# Side-chain replacements in a minibinder against ribonuclease VapC

The target is ribonuclease VapC from Archaea.

Target sequence: MSRKARVALDTSVIVEYIDARGDLHRQAELVFSALLSGRLEALIPHPVLAETYYVAARLYRALGAGDPEGTASRLVSWLYRLPSVSVPEGGVELAVEAGRVKARYGVALTDCYVLAVARVYACKALFKRPEGEMAKHLDELRREYGAVFLEDYA

Starting binder sequence: MPKTKEERKEALARLLSDLAPDESDEDIRKFREMSEKVAEAAENGELPEEIREAQKRLEDNEGGDEAIKELFRLYRKFAGQD

Computed backbone of the complex, before any changes:
């Protein structure tokens, strides 16, 4: 029963990791150090990879990178190939669970996938902080989906 | 009241412990200390060149799993944990 601990990983944590100026960067950095060292495994929903590209490209452009889109593409490729990262197959069970989360809580679809992966794979769902509709359901999300927020460790 | 440096270190230890509950307190402490020494050295411009080169290799997607293992070997050596 000694499986390594796993987390379903949200875009917000990835973006906080790549932005050294973020208020929760140290927390994100620790999470990624644990992932890189093999002490923690991440499940990244495929839609989160797409969102990561989009958000990272905008961030890199704002930071003055010479090739923001190329840098964002390399980031997504890097995440996909990390030994401690898995991209879950998008089977019917996962799609239905993400849809149930959407119907119940009304959070953004990528958040629904993070929560659904956490439930289907019996692991925690890791976010930077609760925002919008997610903030309205914190007790239930923590209890039923294992939601964890980096800001709780600031 | 803003948290002290020690309170922030304790919060980081709790984060890792909450995410990986089967890790021993000793392993969590060692890992956090290593990570903080590297982060502080980077912030002060004091990381050894060998570590910076290993970090860049990882960022450039060179070497895969072996590049990651080498980076953490260097981190442990830097932190006095080898």

All structures and binding outcomes described here are predicted by computation, and none has been measured.

## Helix 1 and helix 4 of the binder

Design 1 changes binder alanine 11 to methionine and leucine 19 to phenylalanine, and comes out far behind the starting sequence in the prediction. Originally, Ala11 rests against target Tyr153, and Leu19, in the loop after helix 1, sits among target Leu40, Leu126 and Val148. The variant cannot be placed reliably on the target. Either larger side chain could crowd its site, but their effects cannot be separated.

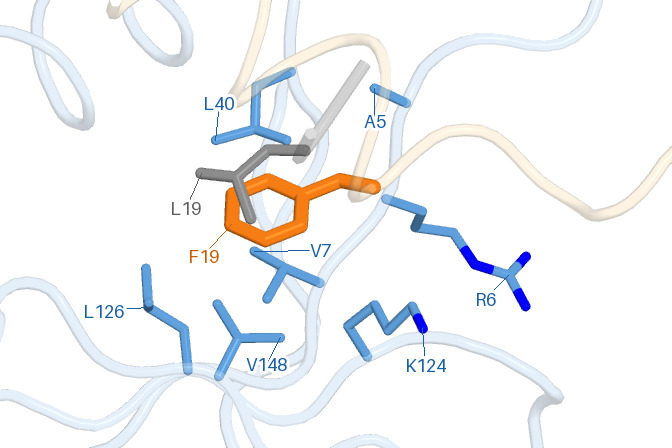
Leucine 19 to phenylalanine, with the old side chain gray, the new one orange, and target residues including Leu40, Leu126 and Val148 blue. Dashes in these pictures mark polar contacts in a single prediction; the text follows the consensus of the predictions, so the two can differ.

Design 2, with the start still serving as the parent sequence, changes isoleucine 68 to aspartate and phenylalanine 72 to histidine, for a large predicted loss. Both positions lie in helix 4, where Ile68 touches target Pro83 and Phe72 covers target Ser33, Leu36 and Ser37. No dependable complex emerges, possibly because polar groups replace a hydrophobic surface.

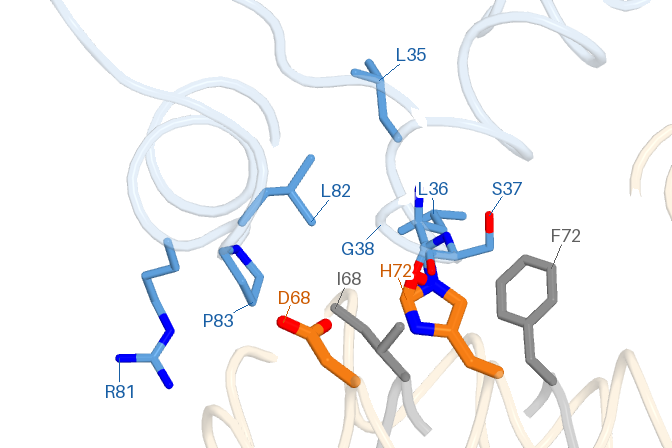
Isoleucine 68 to aspartate and phenylalanine 72 to histidine, with target Leu36, Ser37 and Pro83.

Design 3 takes arginine 14 to phenylalanine and falls far behind in the prediction. Arg14 in helix 1 lies against target Tyr153, whereas the variant has no trustworthy bound arrangement. A rigid ring may be a poor substitute for a flexible chain with a charged tip.

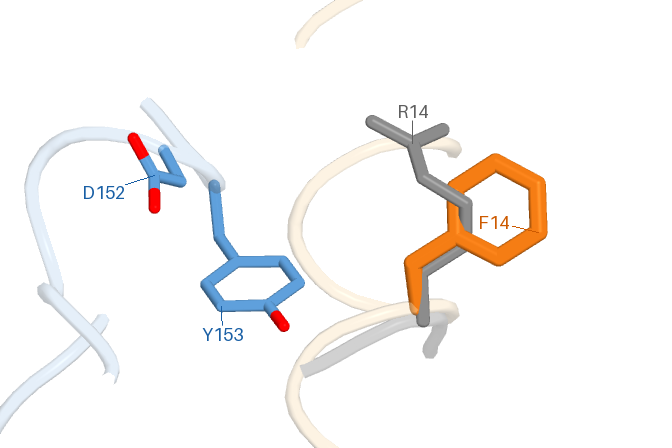
Arginine 14 to phenylalanine, beside target Asp152 and Tyr153.

In design 4, phenylalanine 72 to histidine alone brings a large predicted loss. The binder's placement is again uncertain, so this replacement is damaging even with Ile68 intact. The smaller, more polar ring probably covers target Leu36 and its neighboring serines less well.

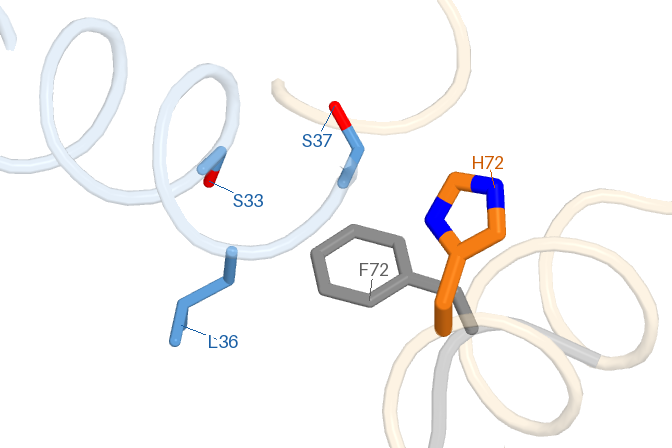
Phenylalanine 72 to histidine, with target Ser33, Leu36 and Ser37.

Design 5 changes phenylalanine 72 to tryptophan and comes out behind in the prediction. Trp72 still touches target Ser37 but gives up Ser33 and Leu36, which suggests that the larger ring cannot settle into the same space.

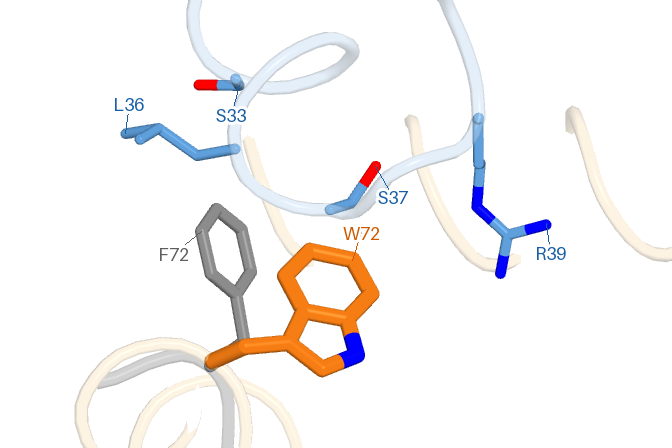
Phenylalanine 72 to tryptophan, near target Ser33, Leu36, Ser37 and Arg39.

## Helix 1, helix 2 and the loop between them

Design 6, alanine 20 to aspartate, gives a large predicted loss. Ala20 in the binder loop only grazes target Ala5 and Arg39, yet the variant finds no reliable position. Such light contacts do not explain the result, though aspartate might disturb the loop's shape.

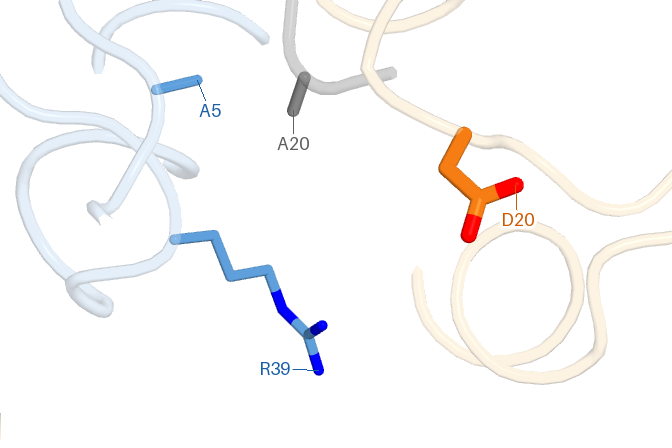
Alanine 20 to aspartate, overlaid on the parent's pose near target Ala5 and Arg39.

Design 7 combines leucine 15 to proline with alanine 39 to serine and lands far behind in the prediction. In the parent sequence, Leu15 of helix 1 nestles against target Gln27, Leu150 and Tyr153, and Ala39 of helix 2 meets target Arg26. The new complex is too uncertain to interpret. Proline tends to break helices and is the likelier cause, but neither replacement is tested alone.

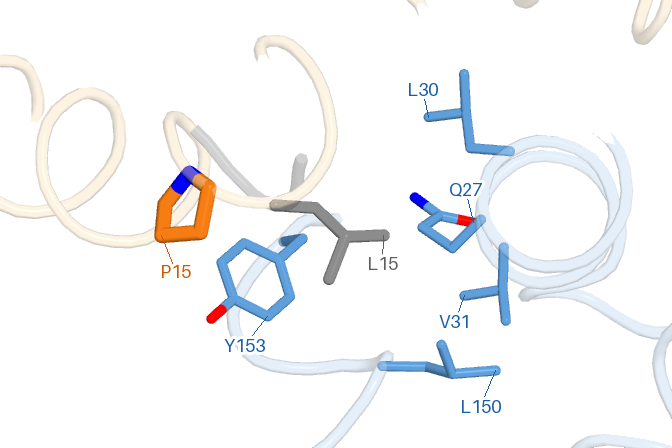
Leucine 15 to proline, among target Gln27, Leu150 and Tyr153.

Design 8 changes serine 35 to asparagine and comes out far ahead in the prediction. Ser35 in helix 2 scarcely reaches target Leu30 and Ser33, while Asn35 lies against Leu30 and hydrogen bonds to Ser33. The longer side chain appears to close a gap and offer the target hydroxyl a partner. This design becomes the parent sequence.

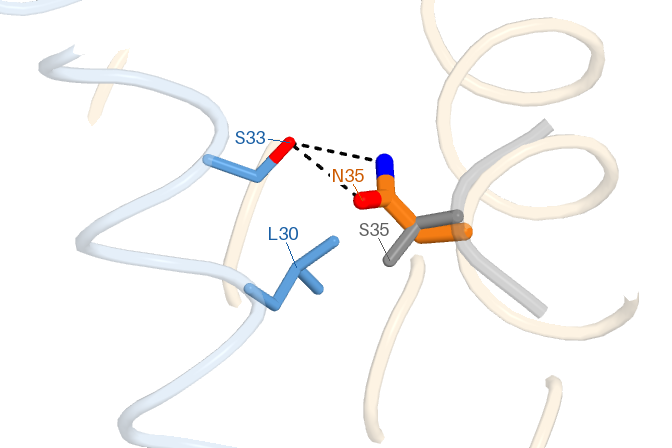
Serine 35 to asparagine, facing target Leu30 and Ser33.

In design 9, proline 21 to glycine produces a large predicted loss. Pro21 has no lasting contact with the target, so contacts cannot say why the variant lacks a credible bound structure. Glycine may loosen the binder loop that presents Leu19.

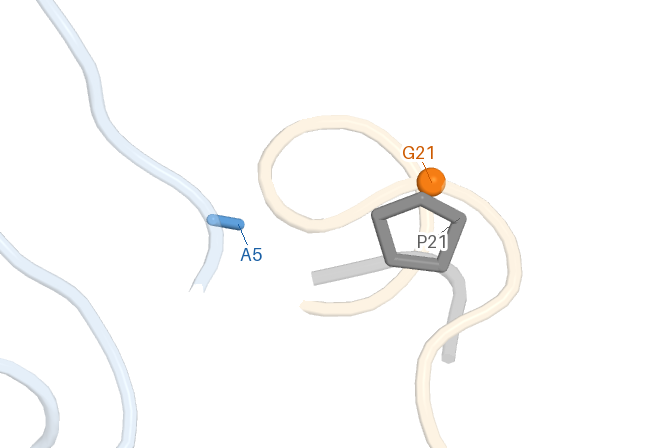
Proline 21 to glycine, near target Ala5.

## Around target Leu30, Leu36 and Tyr153

Design 10 takes phenylalanine 72 to tyrosine, and the prediction puts it behind. Tyr72 keeps the contacts with target Ser33, Leu36 and Ser37 and adds a hydrogen bond to Ser33. Elsewhere, however, binder Ala39 leaves target Arg26 and binder Leu58 leaves target Leu36. Accommodating the hydroxyl may shift the binder at a cost the new bond does not repay.

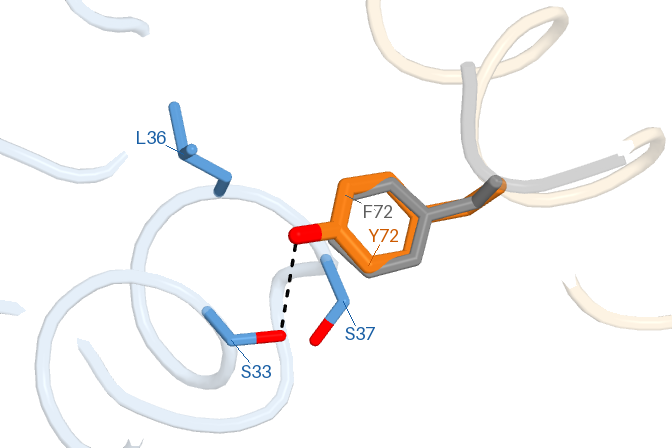
Phenylalanine 72 to tyrosine, with target Ser33, Leu36 and Ser37.

Design 11, arginine 14 to lysine, comes out about level in the prediction and is not kept. Lys14 leans on target Tyr153 as arginine does. Together with design 3, this suggests that the position suits a long, flexible, positively charged side chain.

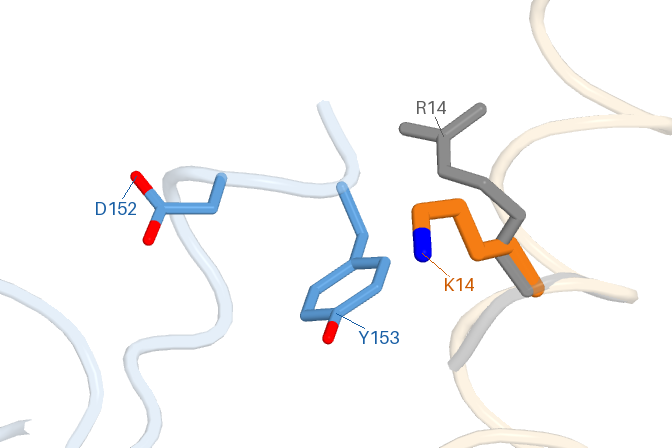
Arginine 14 to lysine, beside target Asp152 and Tyr153.

Changing leucine 19 to arginine in design 12 causes a large predicted loss. No convincing placement remains. The likely reason is that the hydrophobic pocket formed by target Leu40, Leu126 and Val148 accommodates neither the extra length nor a buried charge.

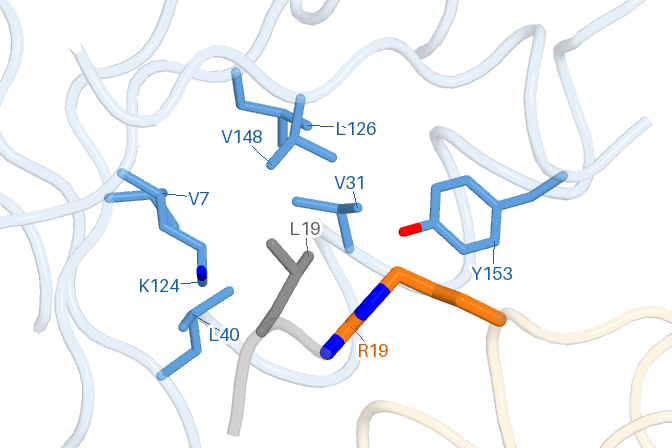
Leucine 19 to arginine, overlaid on the parent's pose among target Val7, Leu40, Leu126 and Val148.

Design 13 changes leucine 16 to isoleucine and falls behind in the prediction. Either side chain reaches target Leu30 from helix 1. Meanwhile, binder Leu12 picks up target Arg26, and binder Phe31 loses target Ser37. Branching closer to the backbone may alter how the helices sit.

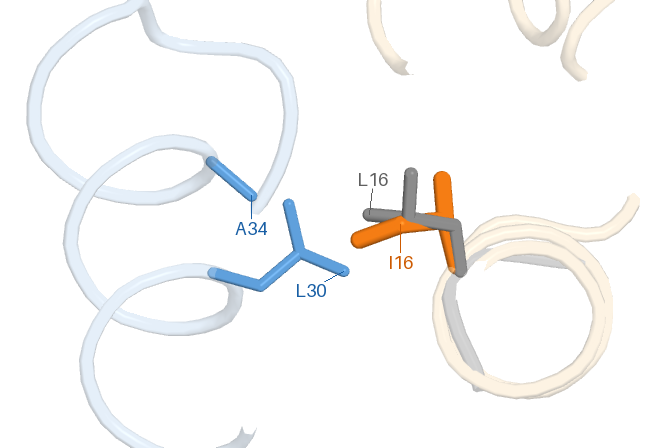
Leucine 16 to isoleucine, with target Leu30 and Ala34.

## Contacts from helices 1, 2 and 3

Design 14 pairs aspartate 18 to glutamate with leucine 58 to valine, for a predicted gain. Asp18 in helix 1 touches target Tyr153 and hydrogen bonds to it. Glu18 trades that bond for a salt bridge and a backbone hydrogen bond with target Lys124, while lying against target Val148 and Tyr153. In helix 3, Val58 keeps the backbone hydrogen bond to target Trp78 but loses leucine's contact with target Leu36. Glutamate's longer reach is a plausible explanation, although the gain can be assigned only to the pair. Both replacements enter the parent sequence.

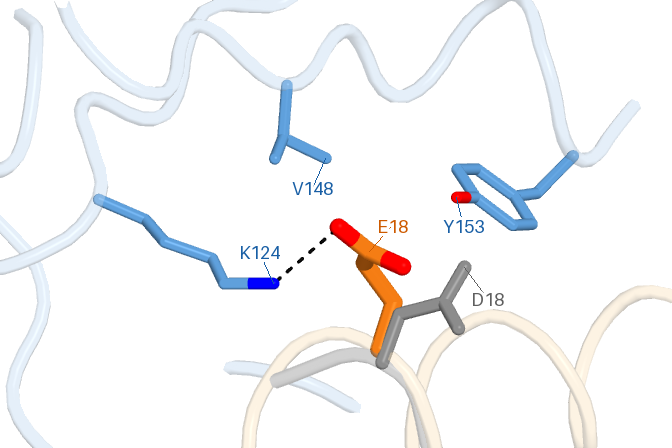
Aspartate 18 to glutamate, with target Lys124, Val148 and Tyr153.

With arginine 32 to valine, design 15 comes out ahead in the prediction. Arg32 in helix 2 has no consistent partner on the target, whereas Val32 meets target Leu30, probably extending the hydrophobic cover over it. Binder Glu36 gains a salt bridge with target Arg26, and binder Leu19 regains target Val148. On the other hand, binder Arg8 approaches the like charge of target Arg26, and binder Leu16 and Ile68 lose target Leu30 and Pro83, respectively. Val32 is carried forward.

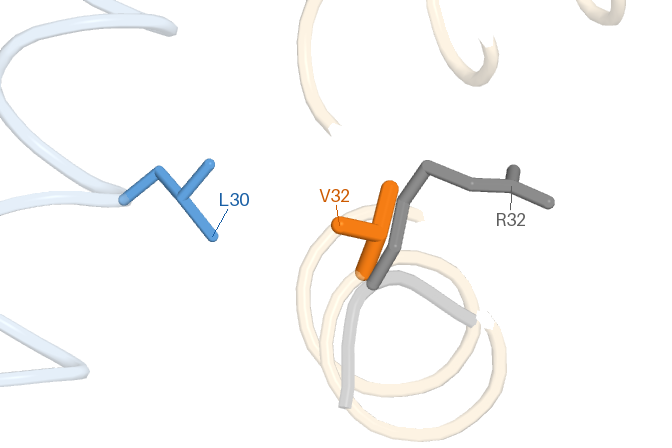
Arginine 32 to valine, next to target Leu30.

Design 16 changes glutamate 23 to threonine and glutamate 59 to methionine, leaving the prediction essentially unchanged. Thr23 in the loop gives up the salt bridge to target Arg39, which pairs with binder Asp27 instead. Met59 in helix 3 settles against target Trp78, which glutamate only brushes. These effects may cancel or may each be small, and neither replacement is kept.

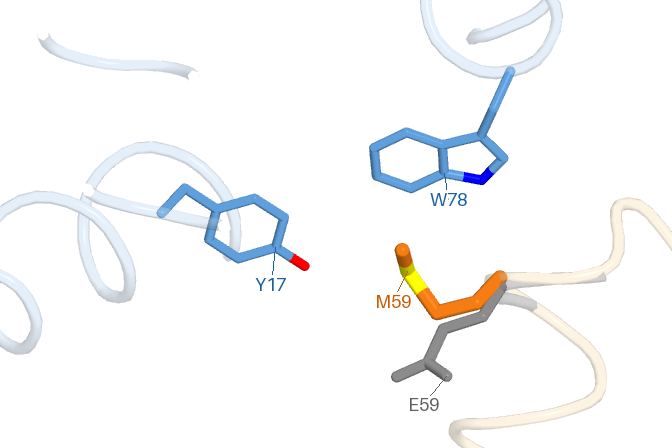
Glutamate 59 to methionine, near target Tyr17 and Trp78.

Design 17, leucine 15 to phenylalanine, is predicted to be about even with the parent sequence. Phe15 retains target Gln27, Leu150 and Tyr153 and also reaches Val31 and Leu126, but binder Leu19 loses target Val148. The ring seems to gain contact at its neighbor's expense, and leucine stays.

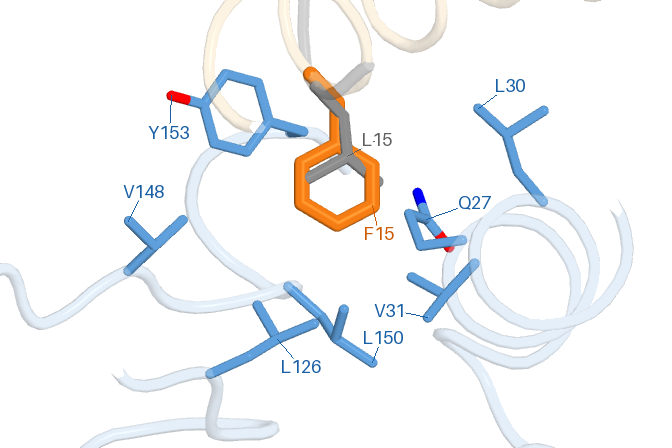
Leucine 15 to phenylalanine, among target Gln27, Val31, Leu126, Leu150 and Tyr153.

## The interface as a whole

Design 15 is the best of the series, far ahead of the start in the prediction and with a confidently modelled interface. It carries Glu18, Val32, Asn35 and Val58.

Final binder sequence: MPKTKEERKEALARLLSELAPDESDEDIRKFVEMNEKVAEAAENGELPEEIREAQKRVEDNEGGDEAIKELFRLYRKFAGQD

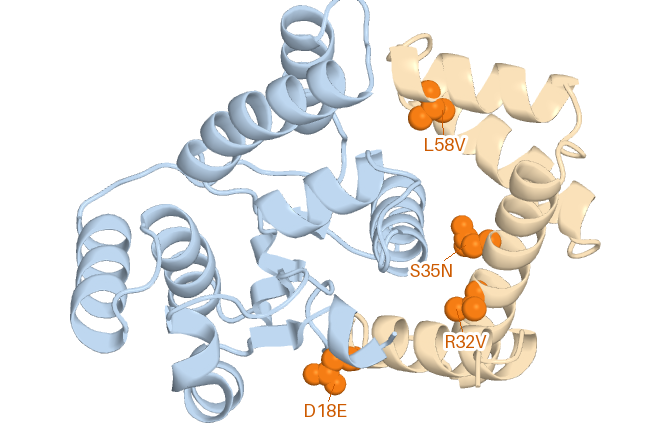
The final complex, with the target pale blue, the binder pale orange, and side chains that differ from the start as orange spheres.

The predictions favor hydrophobic side chains of well-matched size. Binder Leu19 fills the pocket of target Val7, Leu40, Leu126 and Val148, and position 15 accepts leucine or phenylalanine against target Gln27, Leu150 and Tyr153. Along the target helix from Leu30 to Ser37, binder Phe31, Val32 and Phe72 supply packing, with Val58 and Ile68 also touching target Leu36 in the final model. Phenylalanine is preferred at 72 over every other ring tried.

Polar side chains are favored where they reach a partner, most clearly binder Asn35 with target Ser33. Binder Glu18, favored together with Val58, pairs with target Lys124, and arginine or lysine at 14 lies against target Tyr153. Binder acids also meet the target's arginines: Glu23 at Arg39, and Glu36 and Glu43 at Arg26.

The predictions disfavor phenylalanine at binder position 14, isoleucine at 16 and probably proline at 15. They also favor leaving the loop segment of Leu19, Ala20 and Pro21 intact, avoiding arginine, aspartate and glycine at those respective positions, even where the original residue makes little contact with the target.